Designing a minibinder for a DUF4810 domain-containing protein

The binder covers a mostly helical surface of a DUF4810 domain-containing protein from Bacteroidota, where aromatic and aliphatic side chains lie among charged ones. The starting design, 93 residues long, lays its second helix across this surface, with further contacts from helices 1 and 4 and a loop.

Target sequence: MKKLKYLSTAFILMLTISSCTTQKPLYNWKGYDNAVYAYTKNADESSIEDLTKIYDKLIEKPAGTRKTPPPGVCADYGYILIKKGDIAKGKELLIKETVLYPESKPFIDRIIKRIEQ

Starting binder sequence: SDDDDDEDLEELFEVLETNFLKAVKKPVELDDDDVSDDDIEEFLEFMRLSNILIAKASPAQIRKILKKAKENPEKVDADILMKLGKAILPANQ

Predicted complex (target, then binder):
């Protein structure tokens, strides 16, 4: 199935990227779990605002041993912005996702193509 | 082993690689080039929950996931991983 293939591929890619020799975290996860949980549970204006504040930090001041946002963060934030009407910034973040994580490019390019229609 | 966190991560990779190879070997149906809003949201939700697993899963939780995967290789799929990711999120109550 196409959806299962993409989900399995995305998960494997995330794990291979995080498979570093260091014991230190690859990314700065502070506050991420609580923000994602609230967004998953409620998806209201408050939880969306809290999540995007975490994403702003991860994108503007990336930390961890990788010094990059975690996989999917730019894509998720970009799509949130697109749904809110900020098409230009949303596309910029989608493109950034494909630069940081080229493995996601086939799927993200389809998102960009859809938005440009 | 409880002592070897790096071995637990490598074992997780082996299980996920096996499931990936099974998915790739299935006949690939040609799909519409378009993605729906539901497809996009499902993909992004999966990435968020996978990040939760990577960020928060303890070595013991990783071993449980790997043990279940070894016992039932056909049942380790995206839905099971998403449920496990949701189960390890902290309760905010």
């Amino acid at each position: 199935m196409k959806k299962l293939k993409y989900l399995s591929t995305a998960f494997i890619l995330m794990l291979t990227i995080s498979s570093c020799t260091t014991q230190k975290p690859l990314y700065n996860w502070k506050g991420y779990d609580n923000a994602v949980y609230a967004y998953t549970k409620n998806a209201d204006e408050s939880s969306i605002e809290d999540l995007t504040k975490i994403y702003d930090k991860l994108i503007e001041k990336p930390a961890g041993t990788r010094k990059t946002p975690p996989p999917g963060v730019c894509a998720d934030y970009g799509y949130i912005l697109i749904k809110k009407g900020d098409i230009a910034k949303g596309k910029e973040l989608l493109i950034k996702e494909t630069v940081l994580y080229p493995e996601s490019k086939p799927f993200i390019d389809r998102i960009i193509k859809r938005i440009e229609q | 082993s409880d002592d070897d966190d790096d071995e637990d991560l490598e074992e997780l990779f082996e299980v996920l690689e096996t499931n990936f190879l099974k998915a790739v070997k299935k006949p690939v149906e040609l799909d519409d080039d378009d993605v729906s809003d539901d497809d996009i949201e499902e993909f992004l939700e999966f990435m968020r929950l996978s990040n939760i697993l990577i960020a928060k899963a303890s070595p013991a939780q990783i071993r449980k996931i790997l043990k279940k995967a070894k016992e039932n290789p056909e049942k380790v799929d995206a839905d099971i991983l998403m449920k496990l990711g949701k189960a390890i999120l902290p309760a905010n109550q």

All structures and outcomes here are computed, and none has been confirmed by experiment. Each variant is compared with the parent sequence, meaning the best design up to that point. Swaps and positions always refer to the binder, and target residues are marked as such.

1. Problem: What does L to F at position 16, in helix 1, do? Solution: The swap is predicted to be tolerated, and the parent sequence stays. Leucine rests against target I12, whereas the larger ring only grazes it in a shifted pose.

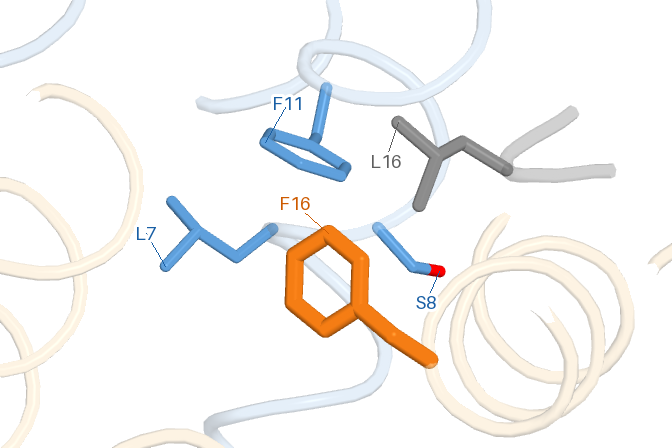
L to F at position 16 near target L7, S8 and F11, with the old binder laid onto the new pose, the old side chain gray, the new one orange and target residues blue. Dashes in these pictures mark polar contacts in a single prediction; a bond that most other predictions lack is treated as absent in the text.

2. Problem: How does helix 2 take I to W at position 52 with K to I at position 56? Solution: Predicted affinity holds level, so neither is kept. W52 retains target D33 and V36 but leaves target Y32, and uncharged I56 cannot form lysine's salt bridge to target D33. The pose shifts, and new contacts near the target's N-terminus may offset these losses.

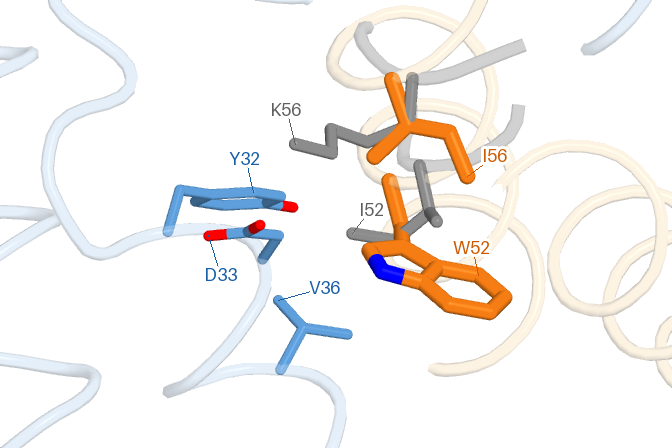
I to W at position 52 and K to I at position 56, with target Y32, D33 and V36.

3. Problem: What follows from D to V at position 39 and L to R at position 44, both in helix 2? Solution: The variant matches the parent sequence in silico and is set aside. V39 settles on target F107, which aspartate hardly reached. R44 gives up target A75 but gains a hydrogen bond to target Y39 and a salt bridge to target D76, so polar bonds may be replacing nonpolar contact.

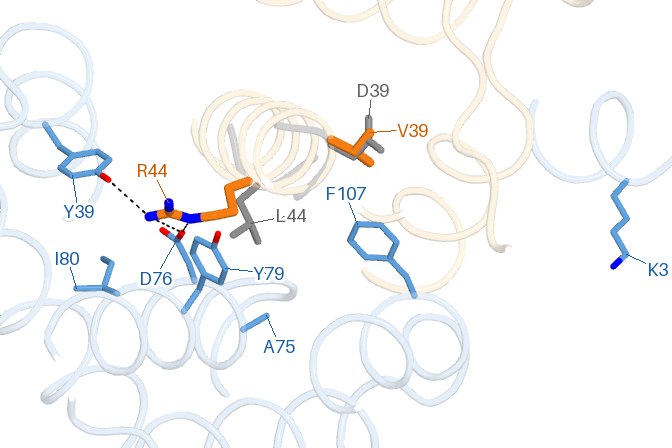
L to R at position 44 and D to V at position 39, with target Y39, D76, Y79 and F107.

4. Problem: What about F to V at position 13, in helix 1, with A to L at position 78, in helix 4? Solution: Predicted affinity barely moves, and both are dropped. F13 lay against target T16, while in the shifted pose V13 skims target L26 and R66, and binder E17 pairs with that arginine. Position 78 has no lasting target contact either way.

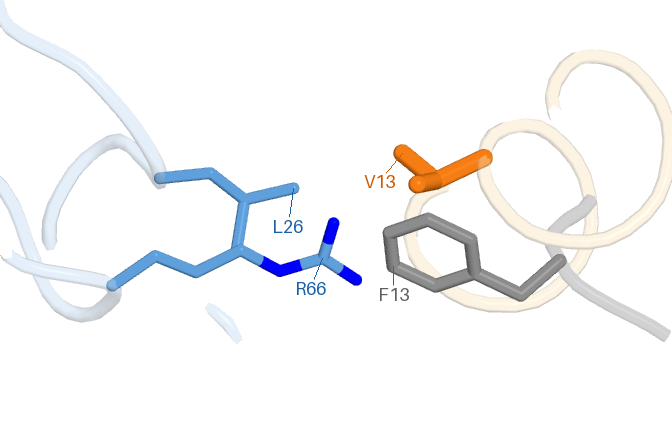
F to V at position 13 beside target L26 and R66, with the old binder overlaid on the new pose.

5. Problem: How do P to V at position 27, in helix 1, and P to E at position 90, in helix 4, fare? Solution: Predicted affinity increases greatly, and this variant becomes the parent sequence. P27 had no stable contact, but V27 meets target F107 and R110 and hydrogen-bonds to the latter through its backbone. The pose shifts, bringing binder F20 onto target E103 and S104, while position 90 stays marginal. Replacing proline frees the backbone and restores its amide hydrogen. The contacts point to position 27, although neither swap is tested alone.

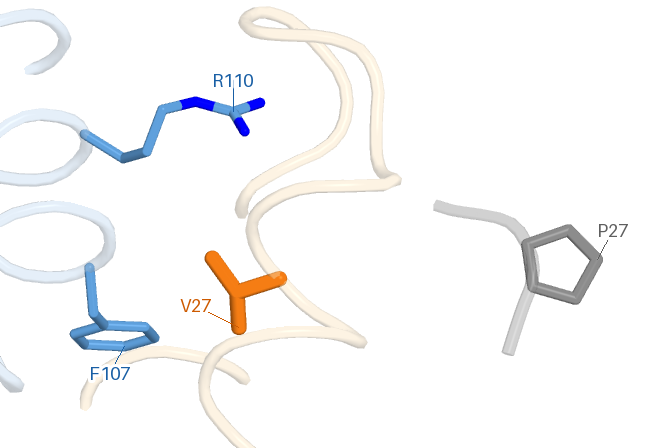
P to V at position 27 beside target F107 and R110, with the old binder overlaid on the new pose.

6. Problem: What is the effect of F to V at position 43, in helix 2? Solution: The variant outperforms the parent sequence in silico, and V43 is carried forward. Both side chains touch target F107, but with valine, binder I40 and L44 reach that ring too, even as binder V27 loses its packing. A smaller side chain probably lets the helix fit more closely around the ring.

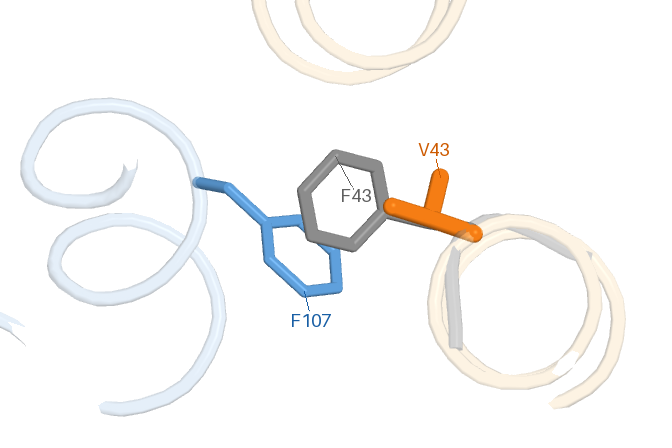
F to V at position 43, with target F107.

7. Problem: What happens with F to Y at position 13 and, in helix 4, L to I at position 89? Solution: The pair is predicted to be tolerated and is not retained. Y13 keeps target L26 but loses target M14. I89 stays on target Y37 and trades target D33 for V36. Both swaps roughly preserve size, which may explain the even result.

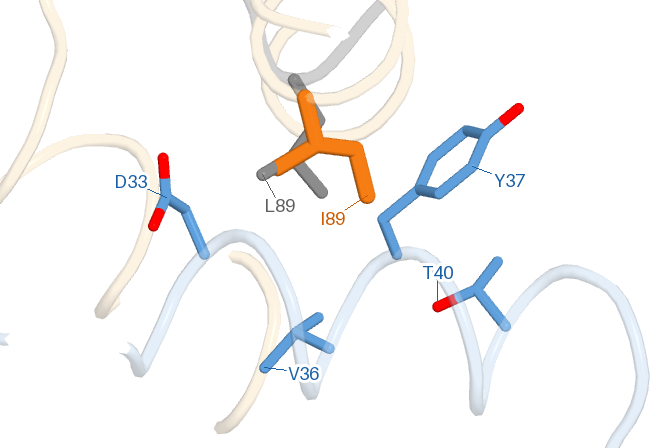
L to I at position 89, with target D33, V36, Y37 and T40.

8. Problem: How does V to F at position 43 combine with I to W at position 52? Solution: Predicted affinity decreases sharply, so the parent sequence stands. F43 still touches target F107, but the pose shifts and binder I40 loses that ring, while W52 again leaves target Y32. Variant 6 suggests that phenylalanine accounts for some of the loss, though tryptophan's share is unknown.

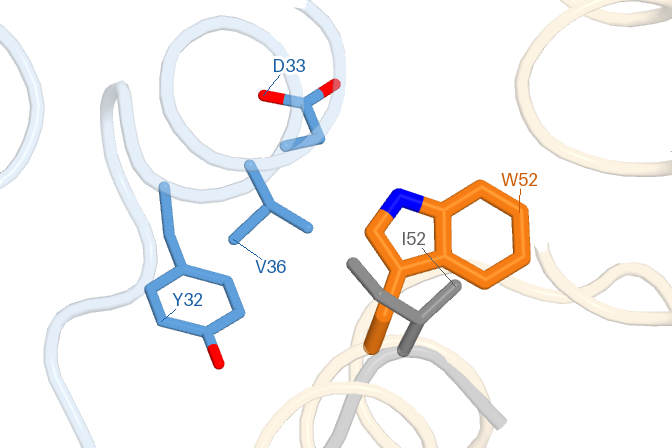
I to W at position 52, with target Y32, D33 and V36.

9. Problem: What does D to Y at position 32 do in the loop before helix 2? Solution: It makes no clear difference in silico, and aspartate stays. D32 forms salt bridges with target R110 and K113, whereas tyrosine lies against both, and nearby backbone hydrogen bonds to target R110 disappear. Contact between the ring and these long side chains may compensate.

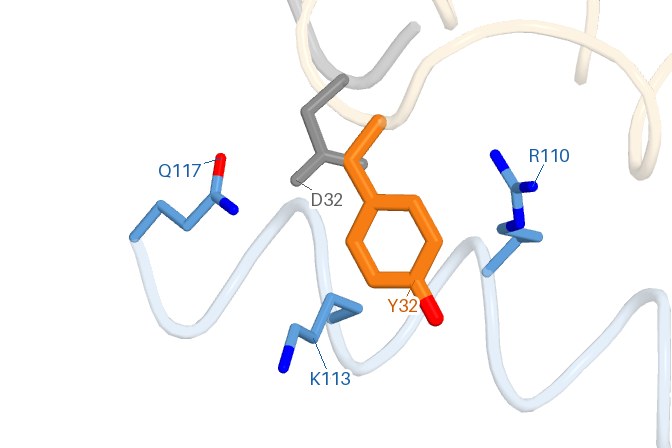
D to Y at position 32, with target R110, K113 and Q117.

10. Problem: And D to Q at position 37, early in helix 2? Solution: Predicted affinity is about the same, so the swap is left behind. Aspartate hydrogen-bonds to target Y79 and pairs with target R114, while neutral glutamine only brushes them. The contacts do not explain why this costs so little.

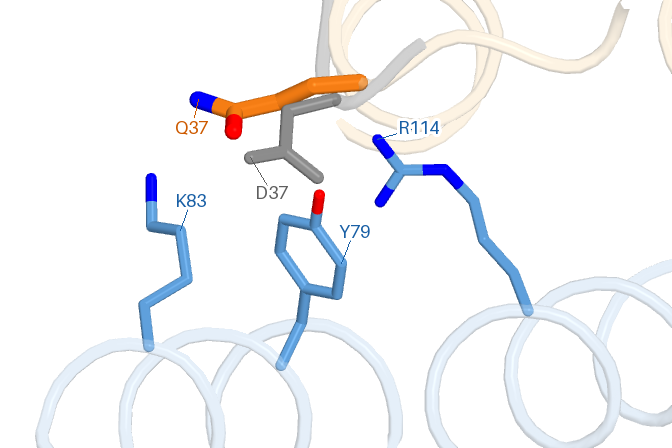
D to Q at position 37, with target Y79, K83 and R114.

11. Problem: What comes of R to K at position 48, in helix 2, with L to P at position 89? Solution: The pair is predicted to be severely damaging and is discarded. Lysine keeps the salt bridge to target D76, though the backbone hydrogen bond to target Y32 goes. P89 loses leucine's contacts with target D33 and Y37, and the pose shifts. Proline can disrupt a helix, making it a plausible cause, but this variant cannot separate the swaps.

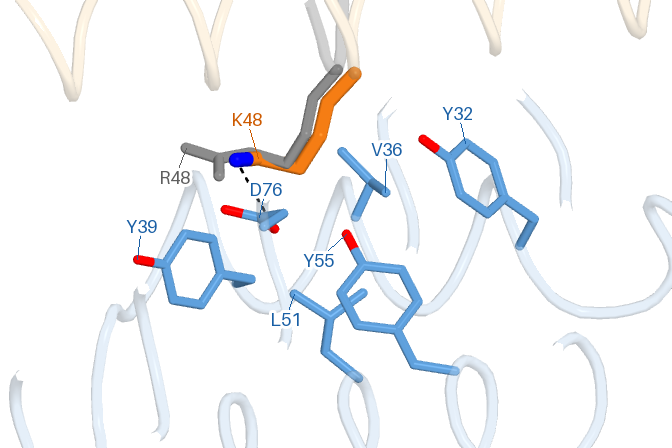
R to K at position 48, with target Y32, V36, Y39 and D76.

12. Problem: How does helix 4 respond to K to T at position 86 and E to G at position 90? Solution: The variant ties in silico, leaving the parent sequence in place. Position 86 loses a faint contact with target T40, and glycine scarcely reaches target Y37, where glutamate had rested. Both side chains appear dispensable.

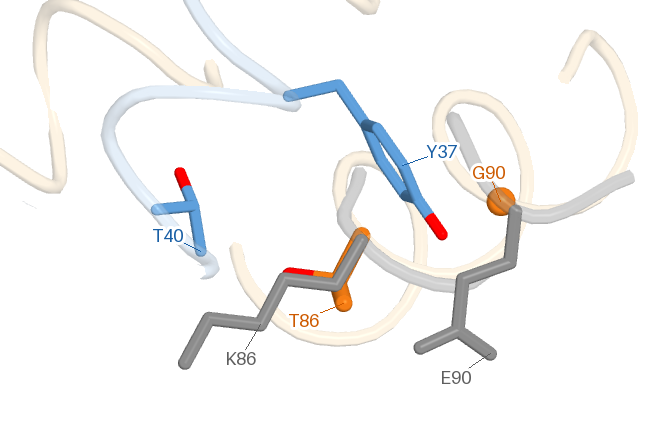
E to G at position 90 and K to T at position 86, with target Y37 and T40.

13. Problem: What about L to F at position 9, in helix 1, with L to N at position 89? Solution: These swaps are predicted to be tolerated, and neither is kept. F9 grazes target L26, where leucine had no steady partner. N89 stays against target Y37 and hydrogen-bonds to the backbone of target D33, suggesting that a polar residue can also serve here.

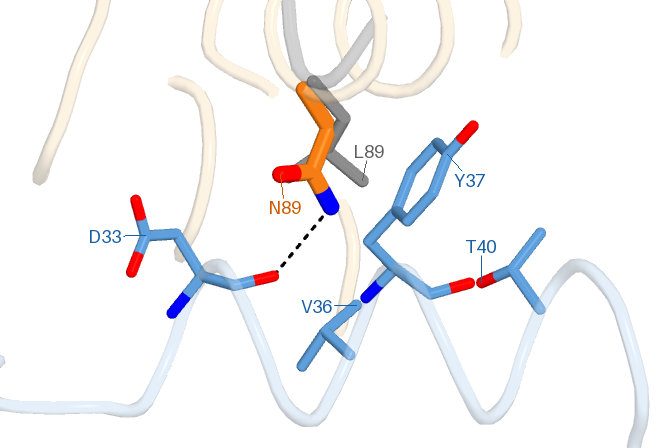
L to N at position 89, with target D33, V36, Y37 and T40.

14. Problem: What results from D to A at position 6 with F to V at position 13, both in helix 1? Solution: The pair is predicted to be advantageous, and both enter the parent sequence. Position 6 moves its faint contact from target S18 to Q23. V13 only skims target L26 and R66, whereas F13 lay on target M14 and L26. Binder L9 now rests on target L26, and binder E10 forms a salt bridge with target R66. Removing the ring may make room for these neighbours, but variant 4 also carried V13 without a gain, so any benefit seems to depend on A6 or the surrounding sequence.

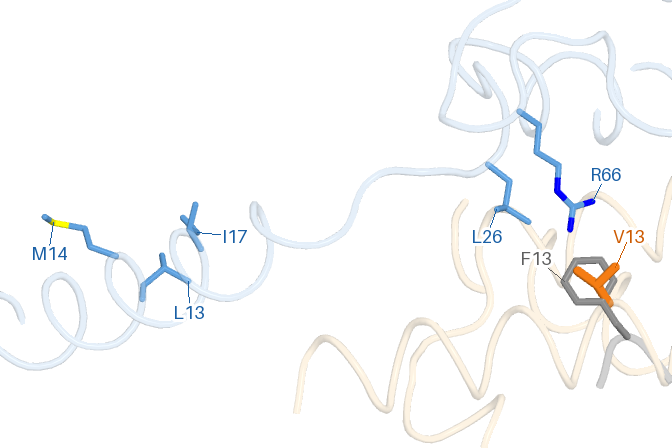
F to V at position 13, with target M14, L26 and R66.

15. Problem: How do E to H at position 17, in helix 1, and N to L at position 51, in helix 2, fare? Solution: The variant underperforms in silico and is dropped. H17 removes a negative charge from beside target E103, which would ordinarily help. L51 still lies against target W29 and Y32, but cannot make asparagine's hydrogen bonds to target Y32 and the backbone of target P71. Their loss is the likelier cause, though it is not isolated.

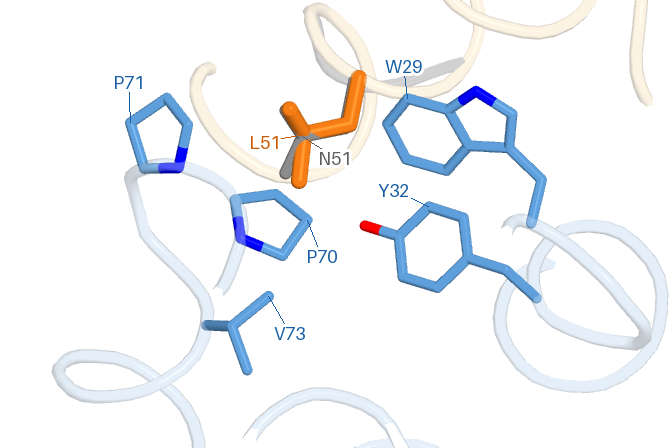
N to L at position 51, with target W29, Y32, P70 and P71.

16. Problem: What happens with A to H at position 6 and N to F at position 51? Solution: Predicted affinity decreases steeply, and the parent sequence remains. F51 touches target W29 and Y32 without asparagine's hydrogen bonds. H6 moves onto target C20, while binder L9 and E10 lose target L26 and R66. Either site could contribute, but a nonpolar residue at position 51 again accompanies a loss.

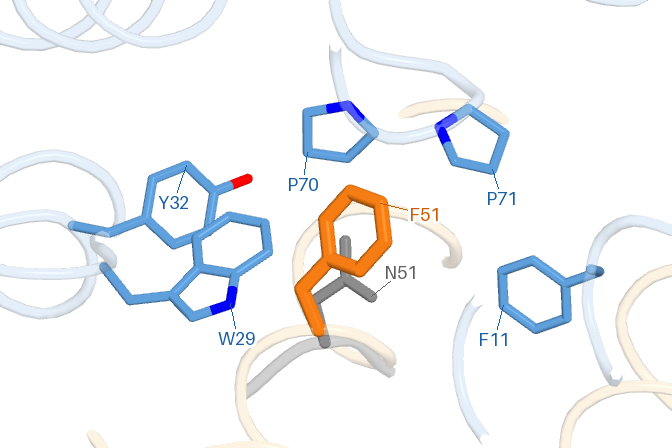
N to F at position 51 beside target W29, Y32, P70 and P71, with the old binder overlaid on the new pose.

17. Problem: What does R to K at position 48 do alone? Solution: Predicted affinity is essentially unchanged, and arginine stays. Lysine preserves the salt bridge to target D76, the contact with target Y39 and the backbone hydrogen bond to target Y32. This points to P89 as the main liability in variant 11, although the parent sequence differs.

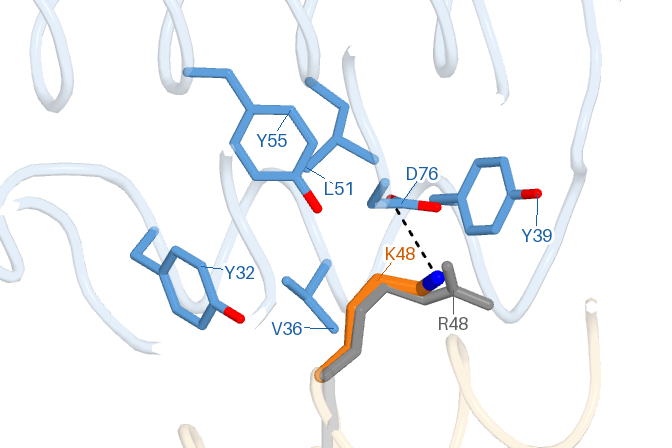
R to K at position 48, with target Y32, V36, Y39 and D76.

The best design is variant 14, which far outperforms the start in silico. It carries D to A at position 6, F to V at position 13, P to V at position 27, F to V at position 43 and P to E at position 90.

Final binder sequence: SDDDDAEDLEELVEVLETNFLKAVKKVVELDDDDVSDDDIEEVLEFMRLSNILIAKASPAQIRKILKKAKENPEKVDADILMKLGKAILEANQ

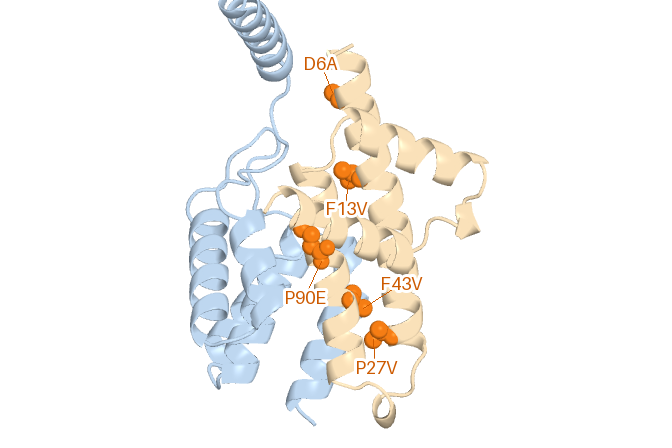
The whole final complex, with the target pale blue, the binder pale orange and the side chains that differ from the start as orange spheres.

The predictions favor an interface carried by helix 2. Aliphatic side chains at positions 40, 43 and 44 gather around target F107, with valine preferred to phenylalanine at 43. Further along, binder M47, I52, I54 and A55 cover the patch around target P71, Y32 and W29. Position 51 appears to need a hydrogen-bonding residue such as asparagine, and either arginine or lysine at position 48 can pair with target D76.

Around this core, the favored models have backbone hydrogen bonds from positions 27, 28 and 30 to target R110, a nonpolar residue at position 9 on target L26, and an acid at position 10 facing target R66. Small residues at positions 6 and 13 are favored together, while the charges at positions 32 and 37 are each replaceable.

The predictions argue against phenylalanine at position 43 and, less certainly because those swaps came in pairs, against nonpolar residues at position 51 and proline at positions 27 and 89.